Scientist: The target is a bacterial HicB family antitoxin from a type II toxin-antitoxin system.

Target sequence: MNFYTVILRKSQEYWVSLCLENGLVGQGNSPEEAIDRLQEAIASMEEIYQSDSDVYSGSISIQELHEFLTIEDQEEKTDVYELRKVYA

Starting minibinder: HNVRGVAVLALLRITRLAPQVKEDPEAQKVLDKLRDKMQRAVILAAAGRPAEEVEKRIRKIAQELRKAAEKFGDRLRRVAEKIEKLLQ

Here is the predicted structure of the unmutated complex.
């Protein structure tokens, strides 16, 4: 079992995490909380996947990543973000 | 725009509202509920549910935001409008 590739970004008072392999998101008051919420979302997706034979959407596209990084960026934005490995 | 990307962007917009209304516990309670609903939409999209099902959920959440804005102010209405624009 490998790891998930996670981009972390601060959004005002909240931290937001995005998993590149499935497009799931977590959010919280700290990077750790955002990752915890992301891991819970992954578990929930896996439960749905086991009970449903539908094909899930898979890895995010470059366009989806760009939108995540630039949402609500109206004039100026910070380019600061963190890339993390999150082990399952 | 694909429906997973729309759901993720909508979730981020709702998440950013919480600090803007932190002094109003009733508004916080409404936002927590709507954030949870949008997180569910993200999970369903990542699991590959039909786009129409996910779009319906996002649209309903935007409608609930508009209704809540009648009590809690224009910030909620503006976010609802931004979410609706993502669905266009």
């Amino acid at each position: 079992m490998n790891f998930y590739t996670v981009i972390l970004r601060k959004s005002q008072e909240y931290w937001v995490s995005l998993c590149l392999e499935n497009g799931l998101v977590g959010q919280g008051n700290s990077p750790e909380e955002a990752i915890d919420r992301l891991q819970e979302a992954i578990a929930s997706m896996e439960e749905i996947y086991q009970s449903d034979s539908d094909v899930y959407s898979g890895s995010i596209s470059i366009q989806e990543l760009h939108e995540f990084l630039t949402i609500e960026d109206q004039e100026e934005k910070t380019d600061v973000y963190e890339l993390r490995k999150v082990y399952a | 725009h694909n429906v997973r990307g729309v759901a993720v962007l909508a979730l981020l917009r709702i998440t950013r509202l919480a600090p803007q209304v932190k002094e109003d516990p009733e508004a916080q309670k409404v936002l927590d509920k709507l954030r949870d609903k949008m997180q569910r939409a993200v999970i369903l999209a990542a699991a590959g549910r039909p786009a129409e099902e996910v779009e319906k959920r996002i649209r309903k959440i935007a409608q609930e935001l508009r209704k809540a804005a009648e009590k809690f102010g224009d910030r909620l209405r503006r976010v609802a409008e931004k979410i609706e624009k993502l669905l266009q």

All structures and binding outcomes here are computed predictions rather than measurements.

What does the binder substitution R16→I do?

Colleague: R16, on helix 1, lies against target Q12 and forms a salt bridge with E72. Predicted affinity rises, and this mutant becomes the baseline. The binder shifts, with I16 meeting target R9, V16 and I71, so a compact hydrophobic side chain probably suits that partly nonpolar patch.

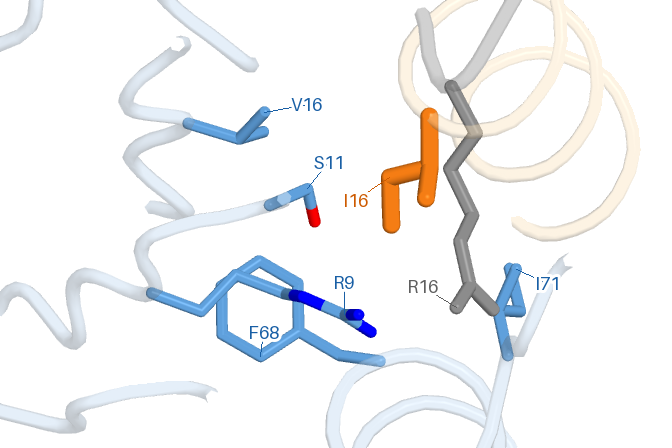
R16→I near target R9, V16 and I71, with the old side chain gray, the new one orange and target residues blue. Each close-up shows one of several predicted models, with close polar atoms joined by dashes; the text counts only contacts that most of the models share.

Scientist: What about A47→I, on the binder's helix 2?

Colleague: A47 touches target Y49. The mutant comes out far behind in the prediction. Isoleucine reaches target M45, I48 and V55, but helix 1 loses contacts, suggesting that bulk here disturbs the fit elsewhere.

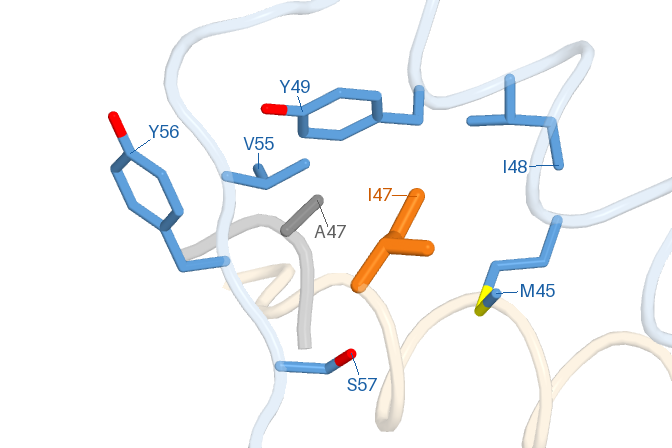
A47→I among target M45, I48, Y49 and V55.

Scientist: And Q39→M, on the same helix?

Colleague: Q39 rests against target L24, V25 and A41 and hydrogen-bonds to the V25 backbone. Computed binding goes down sharply. The binder moves, and methionine only grazes target V25, Q27 and A41. Glutamine's amide likely provides an anchor that methionine cannot replace.

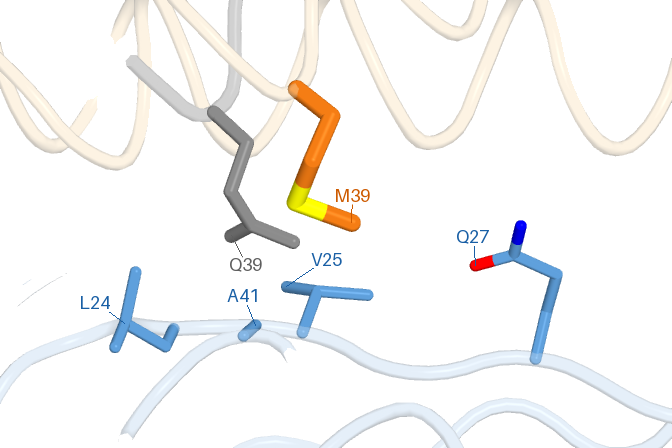
Q39→M beside target L24, V25, Q27 and A41.

Scientist: How does Q20→Y fare?

Colleague: Q20, late in the binder's helix 1, contacts target D73. This mutant underperforms in silico. Tyrosine finds no lasting partner and the binder shifts, so the ring seems to give up a useful polar contact.

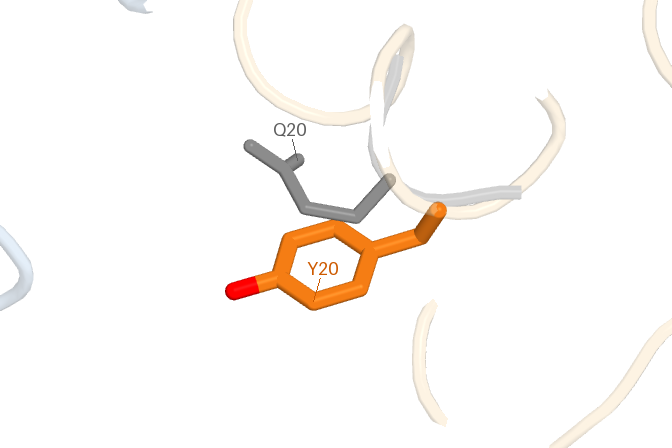
Q20→Y, with no target residue close enough to draw.

Scientist: Suppose the binder takes a charge, with A47→E?

Colleague: Compared with alanine, which sits against target Y49, glutamate is far inferior by the score. It touches target I48 but forms no salt bridge. Since isoleucine also does badly, size may matter here as well as charge.

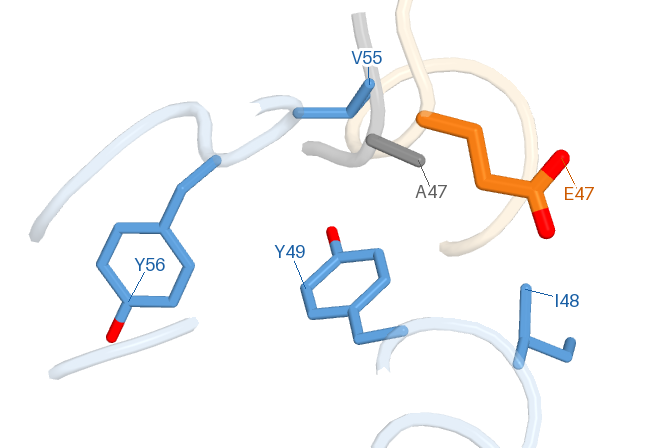
A47→E near target I48, Y49, V55 and Y56.

Scientist: What happens with Q20→S?

Colleague: This again replaces the glutamine touching target D73, and predicted affinity falls. Serine makes no stable contact, and the binder repositions. Both a smaller and a larger residue lose out, which suggests that glutamine's reach and amide fit this spot.

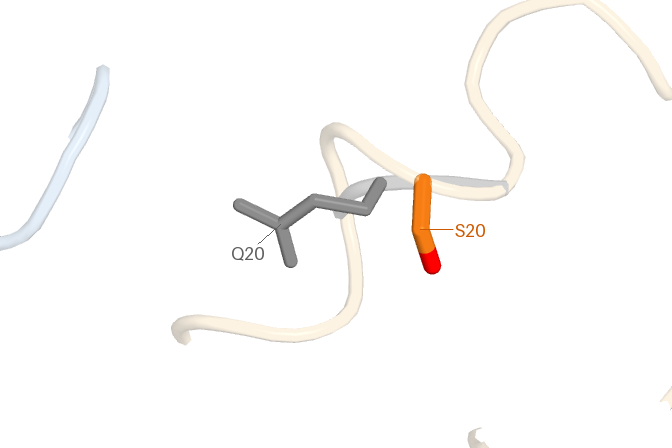
Q20→S, with no target residue within drawing range.

Scientist: And I16→M in the binder?

Colleague: The baseline's I16 meets target R9, V16 and I71. Methionine comes out behind in the prediction. In a shifted pose it keeps only I71 of those partners, perhaps because a flexible chain fills the patch less snugly than a branched one.

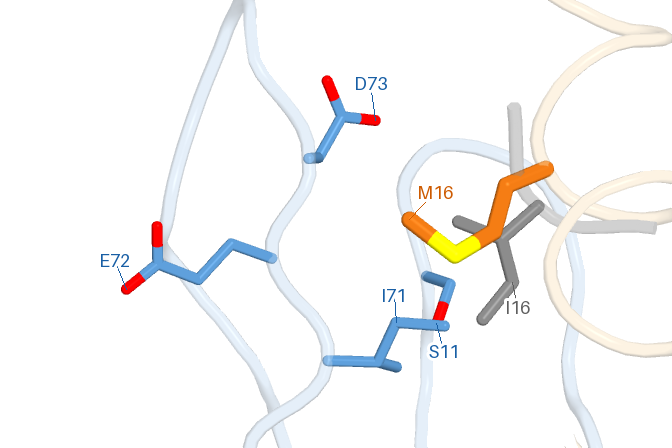
I16→M near target S11, I71, E72 and D73.

Scientist: What about its neighbour, with L17→E?

Colleague: Binder L17 leans on target I71. Computed binding goes down steeply. The glutamate sits close to target E75, so it probably trades a hydrophobic contact for repulsion between like charges.

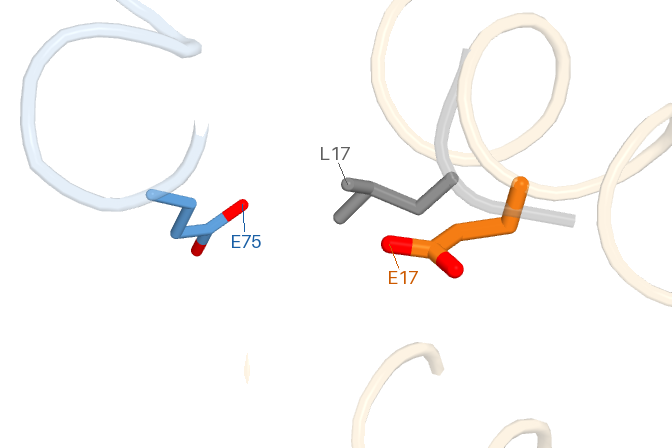
L17→E beside target E75.

Scientist: How does P19→G compare?

Colleague: P19, near the end of helix 1, rests on target Y14. The mutant outperforms the baseline in silico and takes its place. Glycine only brushes target Q12 and Y14, while the binder resettles, its N2 hydrogen-bonding to target E64 and its V8 meeting target V25. The local contacts don't explain the gain, though a freer backbone may allow better seating.

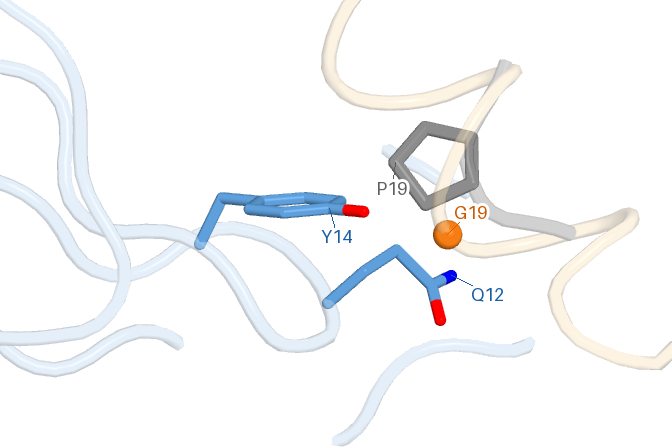
P19→G next to target Q12 and Y14.

Scientist: What does V8→K do, earlier in that helix?

Colleague: V8 now contacts target V25. Predicted affinity falls a long way. Lysine forms a salt bridge with target E64 and hydrogen bonds to the G58 and S59 backbone, but the pose changes and binder N2 and R4 lose hydrogen bonds. The new bonds apparently cannot repay those losses and the missing nonpolar contact.

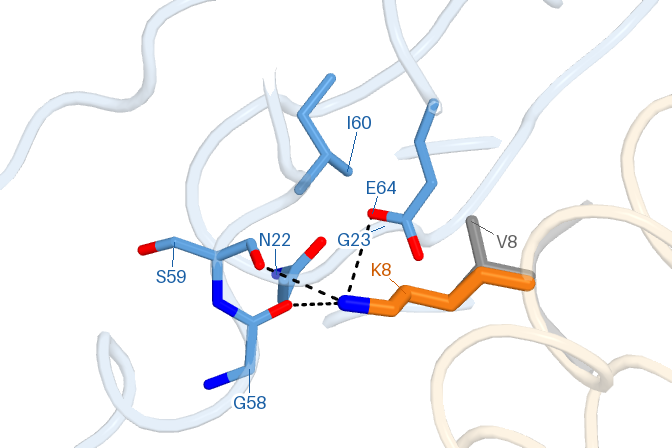
V8→K among target G23, G58, S59 and E64.

Scientist: And I43→W, on helix 2?

Colleague: I43 sits against target A41, S44 and M45. Tryptophan underperforms badly in silico. It keeps those partners, adds target L24 and I48, and hydrogen-bonds to the A41 backbone, so its own contacts don't explain the result. Binder A47 loses target I48, which may signal crowding.

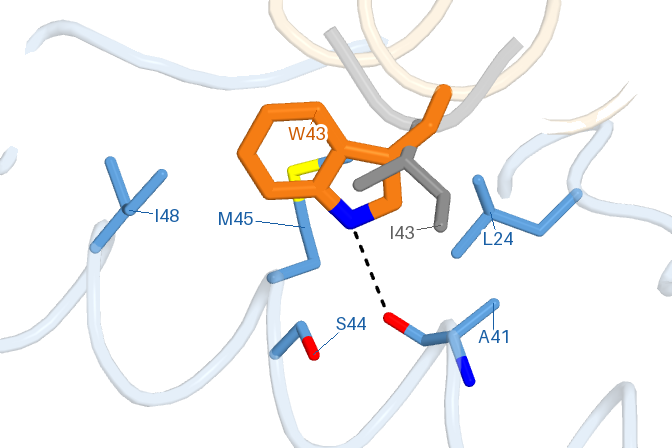
I43→W against target L24, A41, S44, M45 and I48.

Scientist: What about V42→Y next door?

Colleague: Binder V42 covers target L24 and V25. The mutant is markedly inferior by the score. Tyrosine touches target G23 and L24 and hydrogen-bonds to the N22 backbone, but leaves V25 as the binder moves. The ring is probably too long to preserve the fit along this strand.

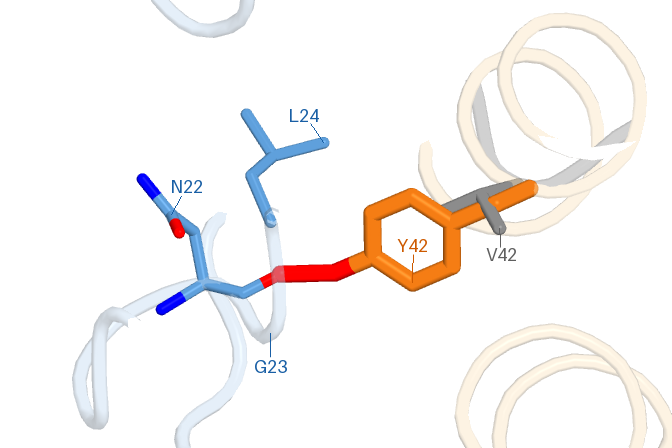
V42→Y beside target N22, G23 and L24.

Scientist: How does the binder respond to G19→A?

Colleague: G19 makes only glancing contact with target Q12 and Y14. Alanine comes out well behind in the prediction, a large loss. It touches both more fully, so contacts offer no clear explanation. With glycine ahead of proline too, this helix end may need backbone freedom or no side chain at all.

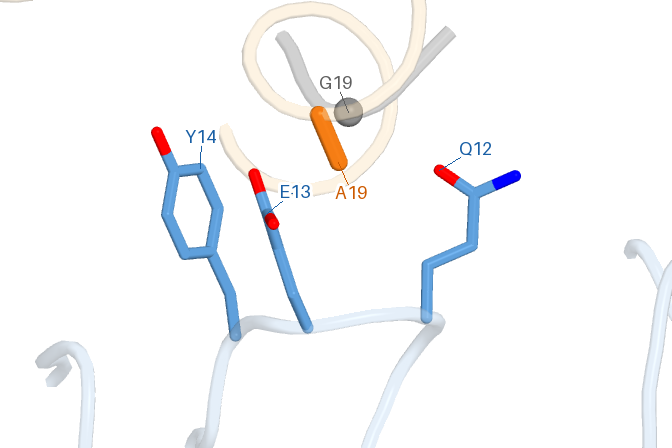
G19→A near target Q12, E13 and Y14.

Scientist: And the charge reversal K33→E?

Colleague: K33, on the binder's helix 2, has no regular partner on the target. Computed binding is essentially unchanged, and the baseline keeps lysine. Glutamate finds no partner either, presumably why the charge matters little.

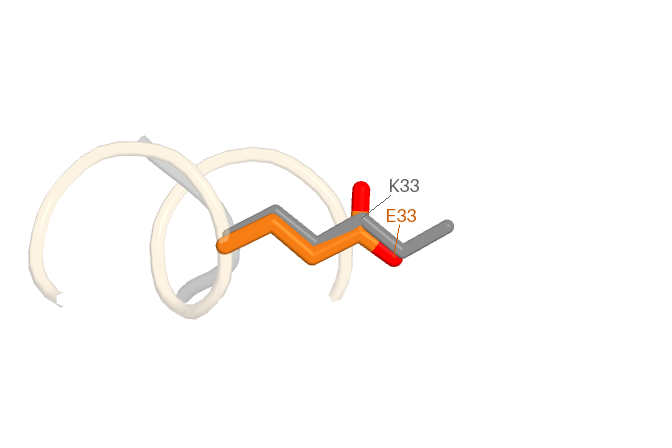
K33→E, with no target residue near enough to show.

Scientist: What comes of L11→F?

Colleague: L11, on helix 1, touches target V25. Predicted affinity rises substantially, making this the new baseline. Phenylalanine keeps that contact and spreads over target V16, G26 and Q27. Because G26 has no side chain, the strand likely offers room for a flat ring.

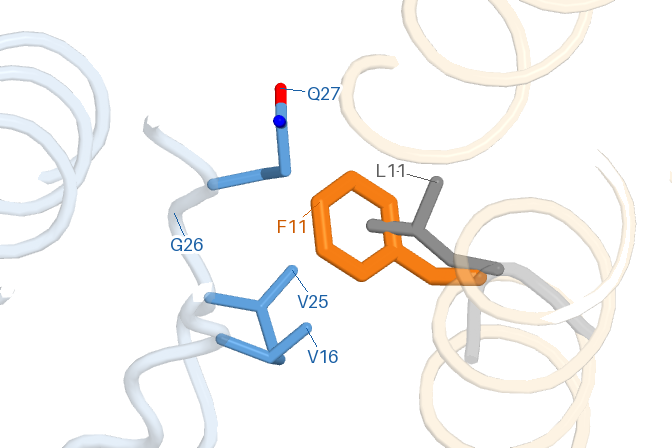
L11→F against target V16, V25, G26 and Q27.

Scientist: What about R75→Y, on the binder's helix 4?

Colleague: R75 forms a salt bridge with target E75. The mutant comes out about level in the prediction, so arginine stays. Tyrosine holds no steady contact, suggesting that the bridge contributes little.

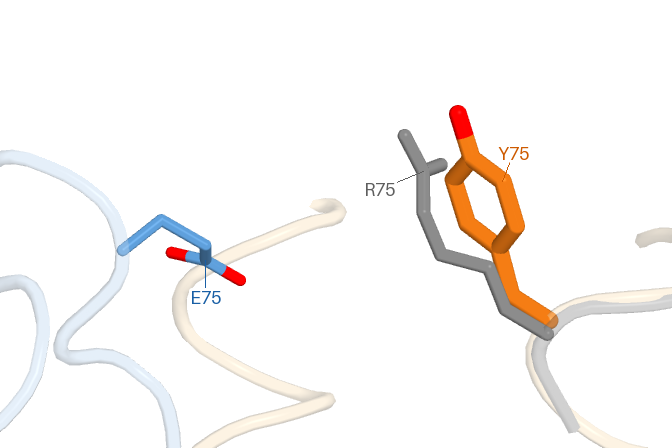
R75→Y near target E75.

Scientist: And A46→S?

Colleague: A46, on helix 2, nestles against target L24 and M45. The two designs are comparable by the score, and alanine is retained. Serine keeps target L24 and hydrogen-bonds to the N22 backbone, perhaps offsetting the lost M45 contact.

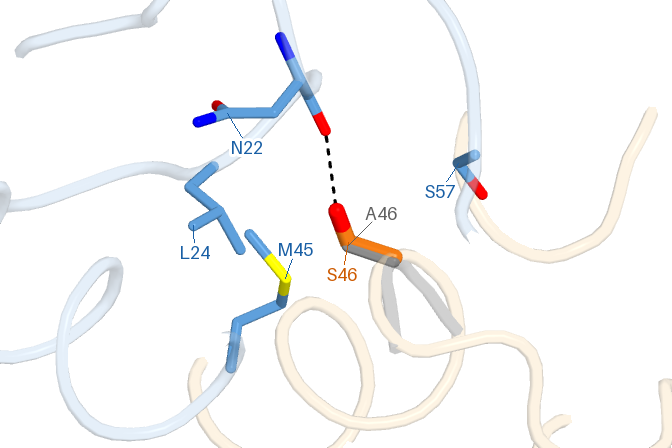
A46→S among target N22, L24, M45 and S57.

Scientist: How does L9→V fare?

Colleague: L9, on helix 1, lies against target E67 and I71. Predicted affinity holds about steady, so the baseline stands. Valine still reaches I71, which may be the more useful of the two target contacts.

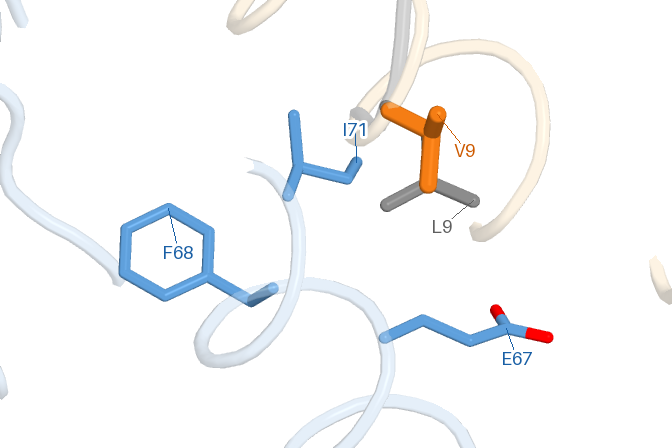
L9→V beside target E67, F68 and I71.

Scientist: Which design is best overall?

Colleague: The one carrying R16→I, P19→G and L11→F. It far outperforms the start in silico, and its interface is modelled with confidence.

Its sequence is: HNVRGVAVLAFLRITILAGQVKEDPEAQKVLDKLRDKMQRAVILAAAGRPAEEVEKRIRKIAQELRKAAEKFGDRLRRVAEKIEKLLQ

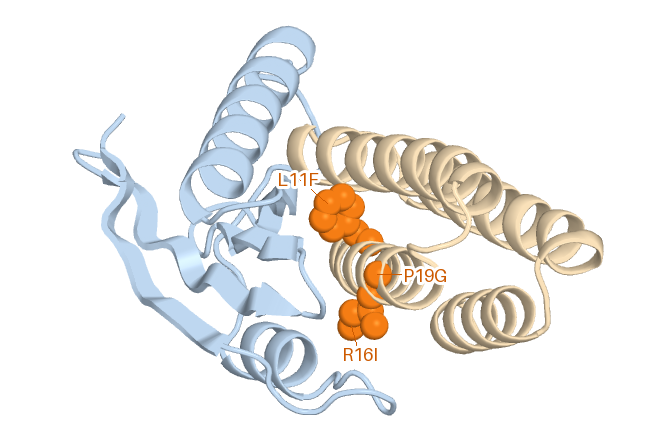
The whole final complex, with the target pale blue, the binder pale orange and side chains that differ from the start as orange spheres.

Scientist: So what does this target want from a binder?

Colleague: The predictions favor closely fitted hydrophobic cover for the target strand from L24 to Q27 and the helices nearby. On the binder's helix 1, that means an aromatic F11, with nonpolar V8 and L12 reaching target F68. Binder position 16 does best with isoleucine, although its partners in the final pose are target S11 and D73, so its advantage may not rest on one patch. Position 19 favors glycine. On helix 2, the preference is for moderately sized V42 and I43 and a small A47, facing target L24, M45 and I48.

Among polar residues, the predictions favor binder Q39 bonding to the target's V25 backbone and binder Q20 reaching target D73. Binder R4 also pairs with target E64 in the model, though no substitution tests it. Binder positions 9, 33, 46 and 75 tolerate the substitutions tried.

The things to avoid in the binder are extra bulk at 42, 43 and 47, lysine at 8, and a negative charge at 17 near target E75. Added contacts at one position often accompany lower predicted affinity when the rest of the interface loses its fit.